Client: The target is the ribosomal subunit interface protein from Longimonas.

Target sequence: MNLQLTTRHVTVSPQVQSRVEERLQKLERYYDGIINAEVILSKNNSPAEEKTVEARLDVYQKRLTATGEASTHEDAAKNCADQLRRQLEKYKAQLRRKDKDAHR

Starting minibinder sequence: SRRVMRKLREYRRRLRRVVRRLARELREMEEKGADEEAVEQQRAYYQHAQRKLRWLERQIRSGARGFDAEDEDKLDDARLFIIAPEAGA

Backbone model:
């Protein structure tokens, strides 16, 4: 899948960016029909300024979005990926129900 | 492997129709001056469908030789990928 990573108002080392990309790229294992991914690294407005990772996945005529927050971008990416995995599982289940109807 | 080959041929036939539909829809969007972001998303989906069709065709040409569990997962996902535009609209 095509993945684009952007940072907003944060400086993130290339090594951390690469690990975040690798984490999100693994979502392809859960569904081979992800077309594009946009990943945004930032920080929230809290006093601690926690790190955030927002990701947007494009599938057929639908965009799945999640935001993870944590003390590091790597952990925020893990939280974000876990949310998207659950959404992909739900999406695939919806498609399977449509397939059963189509075979009638 | 007879079951696998039957599925591969069925999905190739269905995906060819999906690819033709996506190509037609993309041309229509471009002709009507649709939003550029929407056109880019449709083009990306069309190109992804073409790559998946090429994968199916390669498997058929090879007689699905060495078709393993990872390939089974890809085949299952290809089925869902085909269903989305067929069921959606």
């Amino acid at each position: 899948m095509n993945l684009q990573l952007t940072t907003r108002h944060v400086t993130v080392s290339p090594q951390v960016q690469s690990r975040v990309e690798e984490r999100l790229q693994k979502l392809e294992r859960y569904y081979d029909g992800i077309i594009n991914a946009e990943v945004i690294l930032s920080k929230n407005n809290s006093p601690a300024e926690e790190k955030t990772v927002e990701a947007r996945l494009d599938v057929y005529q639908k965009r799945l979005t999640a935001t993870g927050e944590a003390s590091t971008h790597e952990d925020a990416a893990k939280n974000c990926a876990d949310q998207l995995r659950r959404q992909l599982e739900k999406y695939k289940a919806q498609l399977r129900r449509k397939d059963k109807d189509a075979h009638r | 492997s007879r079951r696998v080959m039957r599925k591969l041929r069925e999905y190739r036939r269905r995906l060819r129709r999906v690819v033709r539909r996506l190509a037609r829809e993309l041309r229509e969007m471009e002709e009507k001056g649709a939003d550029e972001e929407a056109v880019e998303q449709q083009r990306a989906y069309y190109q992804h469908a073409q790559r998946k069709l090429r994968w199916l065709e390669r498997q058929i040409r090879s007689g699905a030789r060495g078709f393993d569990a990872e390939d089974e997962d890809k085949l299952d996902d290809a089925r869902l990928f085909i269903i989305a535009p067929e069921a959606g609209a």

Consultant: Every structure and binding outcome here is a computed prediction; nothing is measured.

Client: Is binding gained or reduced with R79->A + L80->I + A84->I in the binder?

Consultant: Greatly reduced, by prediction. On the binder's third helix, R79 forms a salt bridge with target D99, L80 rests against target K92, L95 and R96, and A84 meets target Y60 and L95. The mutant cannot be placed reliably. Branched isoleucines may fit poorly, but no swap can be singled out. The start remains the running best.

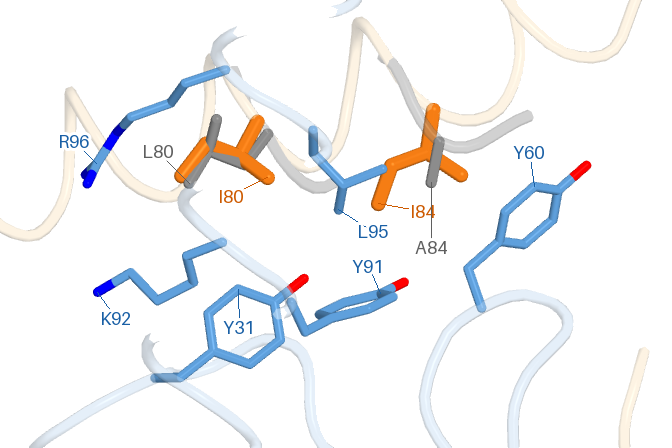
L80->I + A84->I near target Y60, K92, L95 and R96, with old side chains gray, new ones orange and target residues blue. In every panel, a dashed line is a polar contact in that particular model; the text follows the consensus of the predictions, so the two can differ.

Client: Following H48->F, how does the binder compare with the running best?

Consultant: It is predicted to bind better. H48, on the second helix, hydrogen-bonds to the backbone of target D32 and touches I35. Phenylalanine gives up that bond but lies across target G33, I34 and I35, suggesting that broader nonpolar contact repays the loss. Binder Y45 also picks up target Q61, and binder L80 reaches target Y31. This becomes the running best.

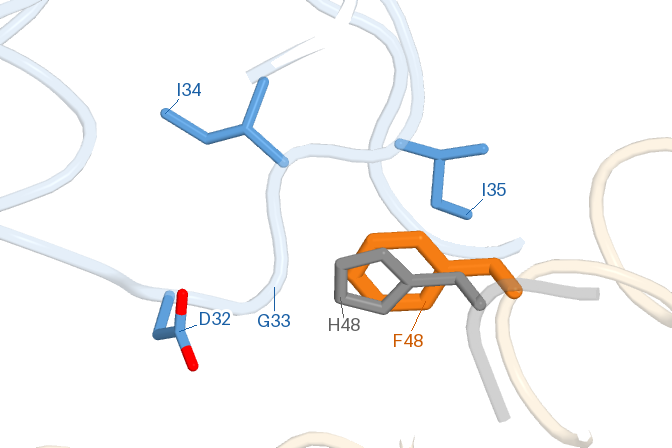
H48->F beside target D32, G33, I34 and I35.

Client: Is the A44->L + F48->H + K74->R mutant a better binder?

Consultant: No, it is predicted to be poorer, and is dropped. Histidine regains its bond to target D32 but loses G33 and I34, and the added contacts of binder Y45 and L80 disappear. Binder positions 44 and 74 only graze the target before and after, so the reversal at 48 is the likeliest cause.

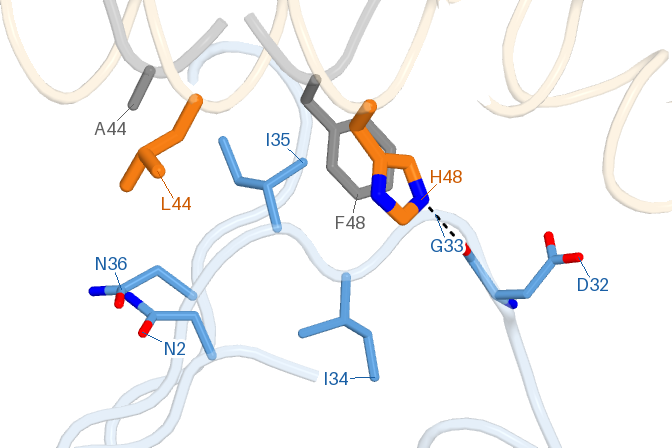
F48->H + A44->L with target D32, G33, I34, I35 and N36.

Client: Does K74->R alone reduce affinity?

Consultant: No, predicted affinity stays about level. The lysine, on the third helix, only brushes target D32, while arginine lies against it and forms a salt bridge. Exposed charge pairs often yield little because water competes for them, which may apply here. The running best keeps K74.

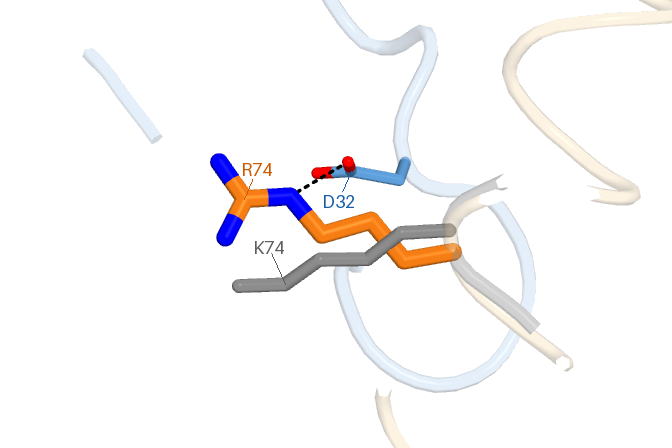
K74->R next to target D32.

Client: Give a verdict on K74->V + D77->T + L80->F: tighter, looser or the same?

Consultant: Much looser in the prediction, so none is kept. Binder D77 sits against target Y31 and D32, bonds to the D32 backbone and pairs with target K92; neutral threonine hardly reaches that loop. V74 makes no lasting contact, and F80 loses leucine's contact with target R96. New salt bridges elsewhere apparently cannot compensate.

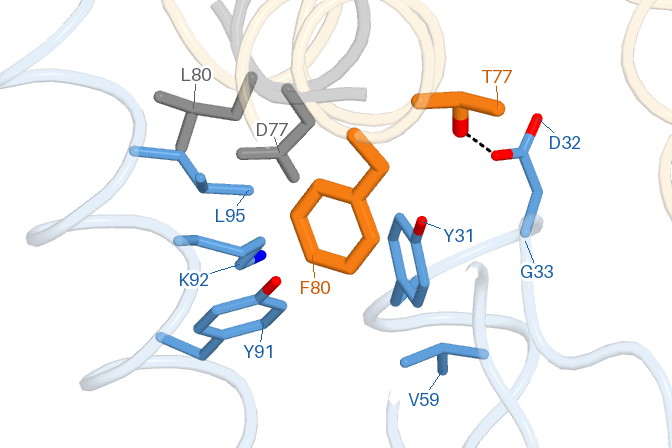
L80->F + D77->T near target Y31, D32, K92 and L95, with the old binder overlaid on the new pose.

Client: Up, down or flat: binding after A44->L + Y45->V + R79->K?

Consultant: Flat, as modelled. On the second helix, valine keeps tyrosine's contacts with target I35 and Y60 but loses Q61 and its backbone hydrogen bond. K79 preserves the salt bridge to target D99, and position 44 stays marginal. The Q61 bond seems dispensable in this combination. The running best is unchanged.

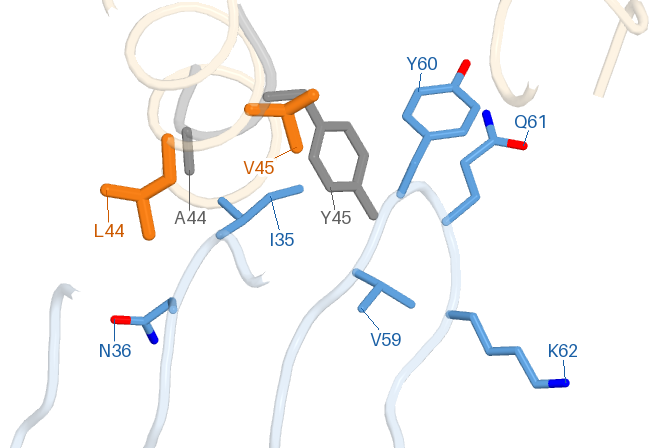
Y45->V + A44->L beside target I35, N36, Y60 and Q61.

Client: Is binding gained or reduced with R21->I + F48->K + I83->V?

Consultant: Neither; predicted binding is about unchanged. On the first helix, position 21 loses its hydrogen bond to target Y60. K48 trades the ring's packing for a salt bridge with target E28 and a bond to the D32 backbone, while V83 touches target L95 as well as D99. The binder shifts, and its E25 bonds to target Y60 and Q61. Gains may offset losses, and the swaps are not adopted.

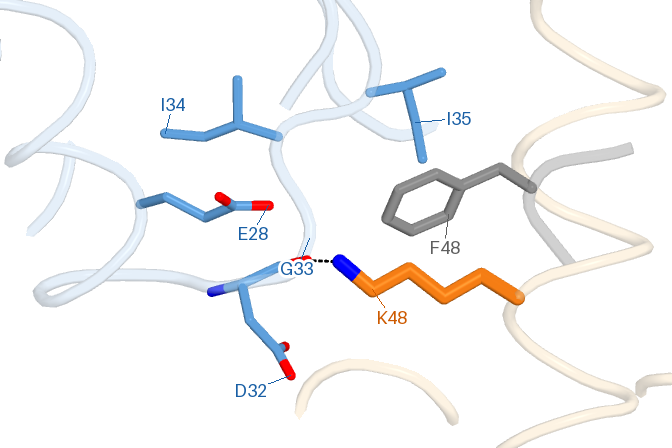
F48->K with target E28, D32, G33, I34 and I35.

Client: How does L22->M + Y45->H + K74->E compare with the running best?

Consultant: It is expected to bind worse, and is set aside. M22 still touches target Y60, and H45 keeps tyrosine's partners. E74, however, puts a negative charge against target D32, where lysine offers a positive one. Repulsion is a plausible cause, though this mutant doesn't isolate it.

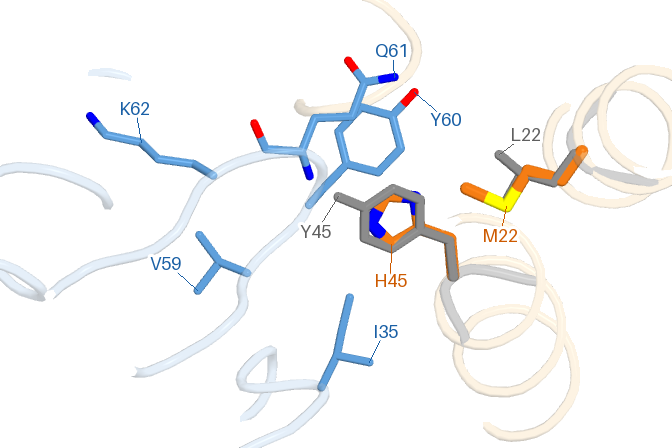
Y45->H + L22->M near target I35, Y60 and Q61.

Client: Does D77->E + I83->F + A89->R make a better binder?

Consultant: No, a far poorer one by prediction, so the running best stands. Before the swaps, binder D77 links target D32 and K92, I83 leans on target D99, and terminal A89 skims target Q61 and K98. Afterwards there is no dependable bound arrangement to inspect. Longer glutamate might spoil the geometry at 77, but that is conjecture.

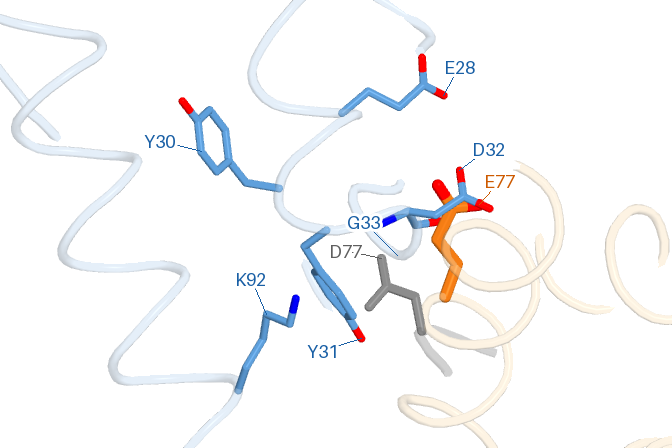
D77->E near target Y31, D32 and K92, with the mutant overlaid on the earlier design's pose.

Client: Does L80->D reduce affinity?

Consultant: Yes, predicted affinity falls sharply. Leucine nestles among target Y31, K92, L95 and R96. Aspartate keeps L95 and forms a salt bridge with R96 but loses the others, and binder A84 comes off target L95. Lysine and arginine have long hydrocarbon stems, so this site probably wants nonpolar packing despite its charges. L80 stays.

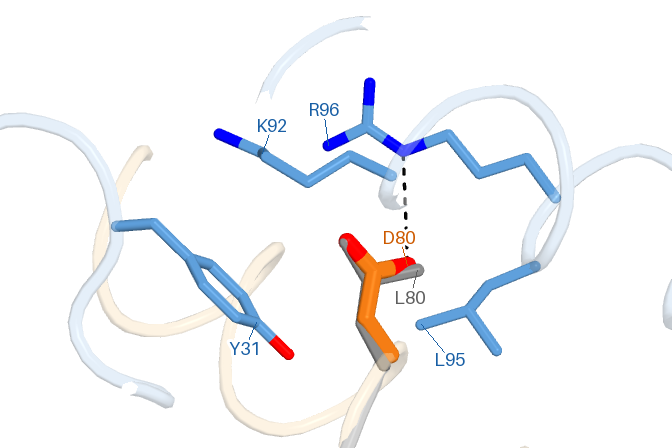
L80->D among target Y31, K92, L95 and R96.

Client: Tighter, looser or the same with E40->R + K74->R + P85->V?

Consultant: Tighter, as computed, and this becomes the running best. R74 forms a salt bridge with target D32, V85 replaces proline against target Y60, and binder F81 joins it there, although binder F48 and K52 lose some packing. Position 40 has no stable contact either way. Since K74->R alone changes little, the other swaps or the combination probably matter; valine may let the third helix's end settle better.

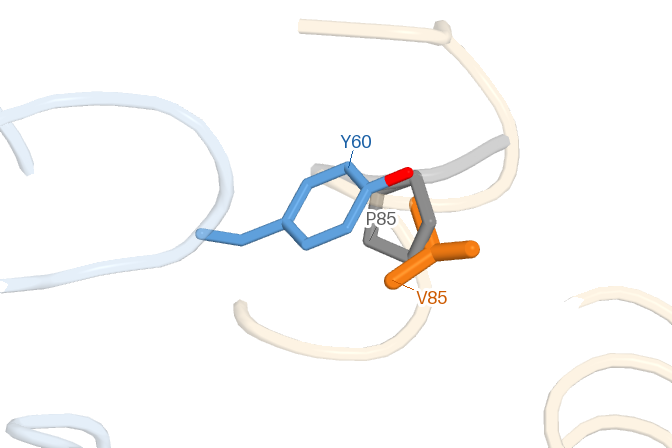
P85->V beside target Y60.

Client: Up, down or flat after L22->I?

Consultant: Flat, in the prediction. Leucine on the first helix rests on target Y60, whereas isoleucine scarcely reaches it; meanwhile binder I83 gains target L95. Either the contact at 22 is minor or the changes cancel. L22 is retained.

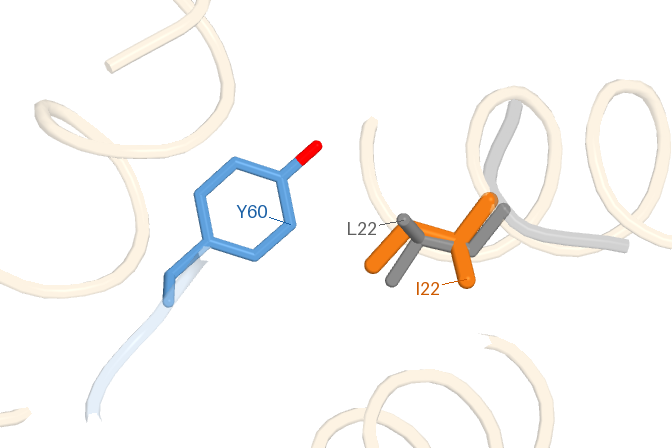
L22->I next to target Y60.

Client: Is binding gained or reduced with Q41->A + F48->R + L80->K?

Consultant: Predicted binding is greatly reduced, and the mutant is discarded. Binder Q41 only skirts target N36 and D58, but F48 covers target G33 and I35, and L80 fills the site by target Y31 and L95. No trustworthy pose emerges with the swaps. Charge at 80 is a reasonable suspect given L80->D, though R48 may contribute.

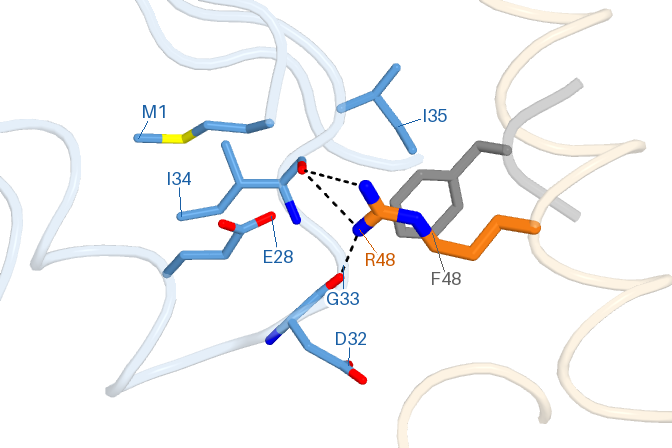
F48->R with target E28, D32, G33 and I35.

Client: Following K52->F + I83->Q + A89->Y, how does the binder compare?

Consultant: It is modelled as binding far worse, so nothing carries forward. On the second helix, K52 forms a salt bridge with target D32; phenylalanine merely lies against that acid. Q83 keeps contact with target D99 and adds a bond to the L95 backbone, while position 89 stays uninvolved. Losing the charge pair or the nonpolar side chain at 83 could each be costly.

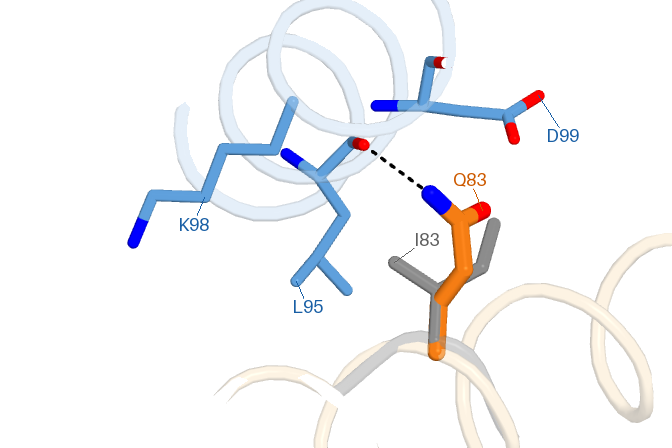
I83->Q near target L95, K98 and D99.

Client: Is the D77->A mutant better than the running best?

Consultant: No, it is a poorer binder by prediction. Alanine still touches target Y31 and D32 but can make neither the hydrogen bond to the D32 backbone nor the salt bridge to target K92. As a lone swap, it suggests these polar interactions matter. D77 stays.

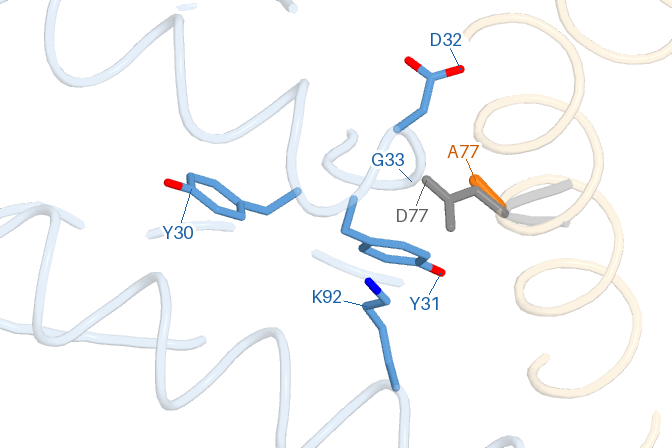
D77->A beside target Y31, D32 and K92.

Client: Does G88->A reduce affinity?

Consultant: No, expected affinity is much the same. In the binder's tail, glycine brushes target Q61, and alanine adds only a glancing touch on target Y60, probably too little to matter. The running best keeps glycine.

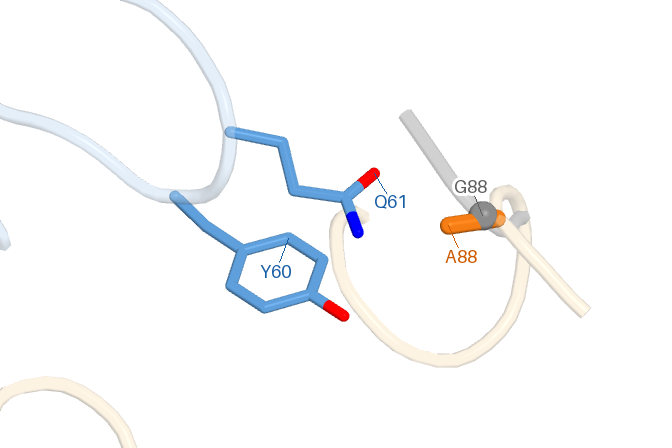
G88->A near target Y60 and Q61.

Client: What is the verdict on A44->K + Y45->L + L80->M?

Consultant: Much looser predicted binding, so these are left behind. K44 remains peripheral, L45 loses target Q61, M80 loses target K92, and binder F81 leaves target Y60. Losing Q61 is tolerated in the mutant containing Y45->V, which points toward methionine's fit at 80, but the contacts don't fully explain so large a drop.

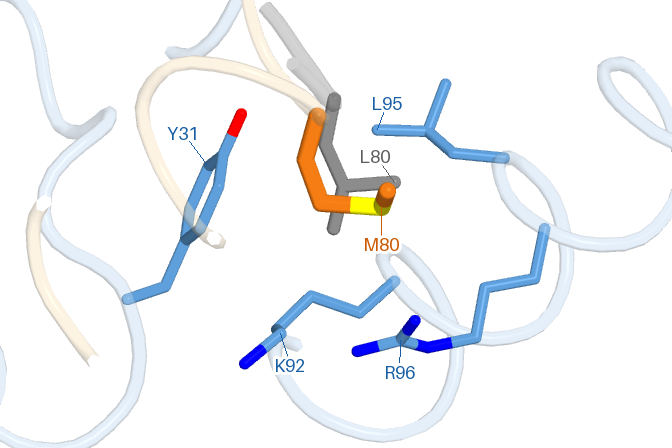
L80->M among target Y31, K92, L95 and R96.

Client: Up, down or flat after D76->E?

Consultant: Flat, by prediction. Either acid on the third helix forms a salt bridge with target R96, whose flexible side chain can presumably accommodate the extra length. D76 is kept.

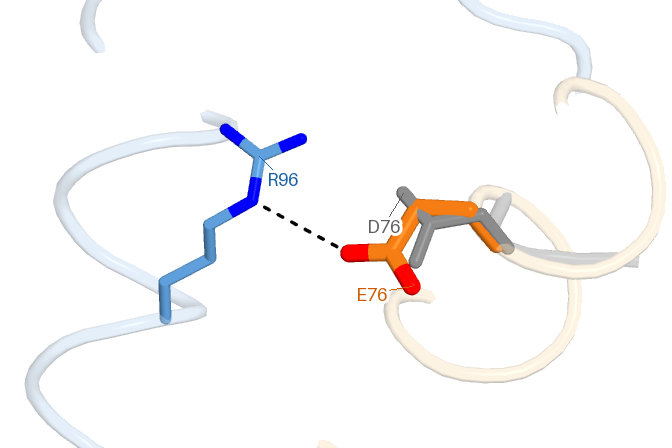
D76->E next to target R96.

Client: Which design is best overall?

Consultant: The one carrying E40->R + H48->F + K74->R + P85->V. It is predicted to bind far better than the start, with a confidently modelled interface.

Final sequence: SRRVMRKLREYRRRLRRVVRRLARELREMEEKGADEEAVRQQRAYYQFAQRKLRWLERQIRSGARGFDAEDEDRLDDARLFIIAVEAGA

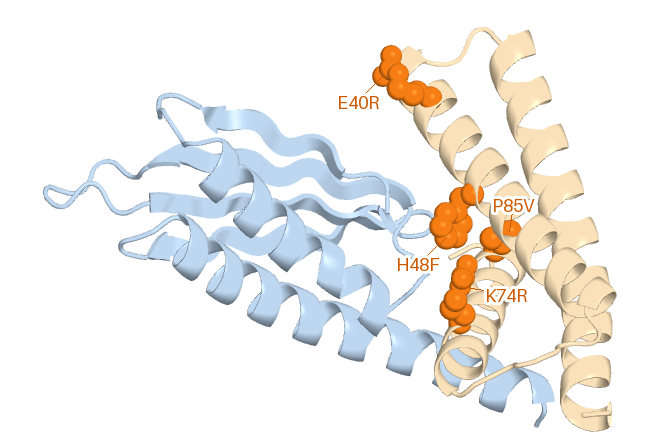
The whole final complex, with the target pale blue, the binder pale orange and side chains that differ from the start as orange spheres.

Client: What does this target want from a binder?

Consultant: The predictions most clearly favor leucine at binder position 80, against target Y31, K92, L95 and R96, and aspartate at 77, linking the target's D32 backbone and K92. At 48 they prefer phenylalanine to histidine over target G33 and I35, although lysine is tolerated alongside other swaps in a shifted pose.

With less direct support, they favor nonpolar or aromatic side chains around target Y60, supplied by binder L22, Y45, F81, A84 and V85, along with I83 against target D99. Complementary charges complete the interface: binder K52 and R74 for target D32, an acid at 76 for target R96, and a base at 79 for target D99.

They argue against aspartate at 80 or alanine at 77, and every combination that alters either position also fares badly. More tentatively, they discourage an acid at 74 or losing the positive charge at 52. Above all, they favor preserving a close nonpolar fit at 80 over trading it for another salt bridge.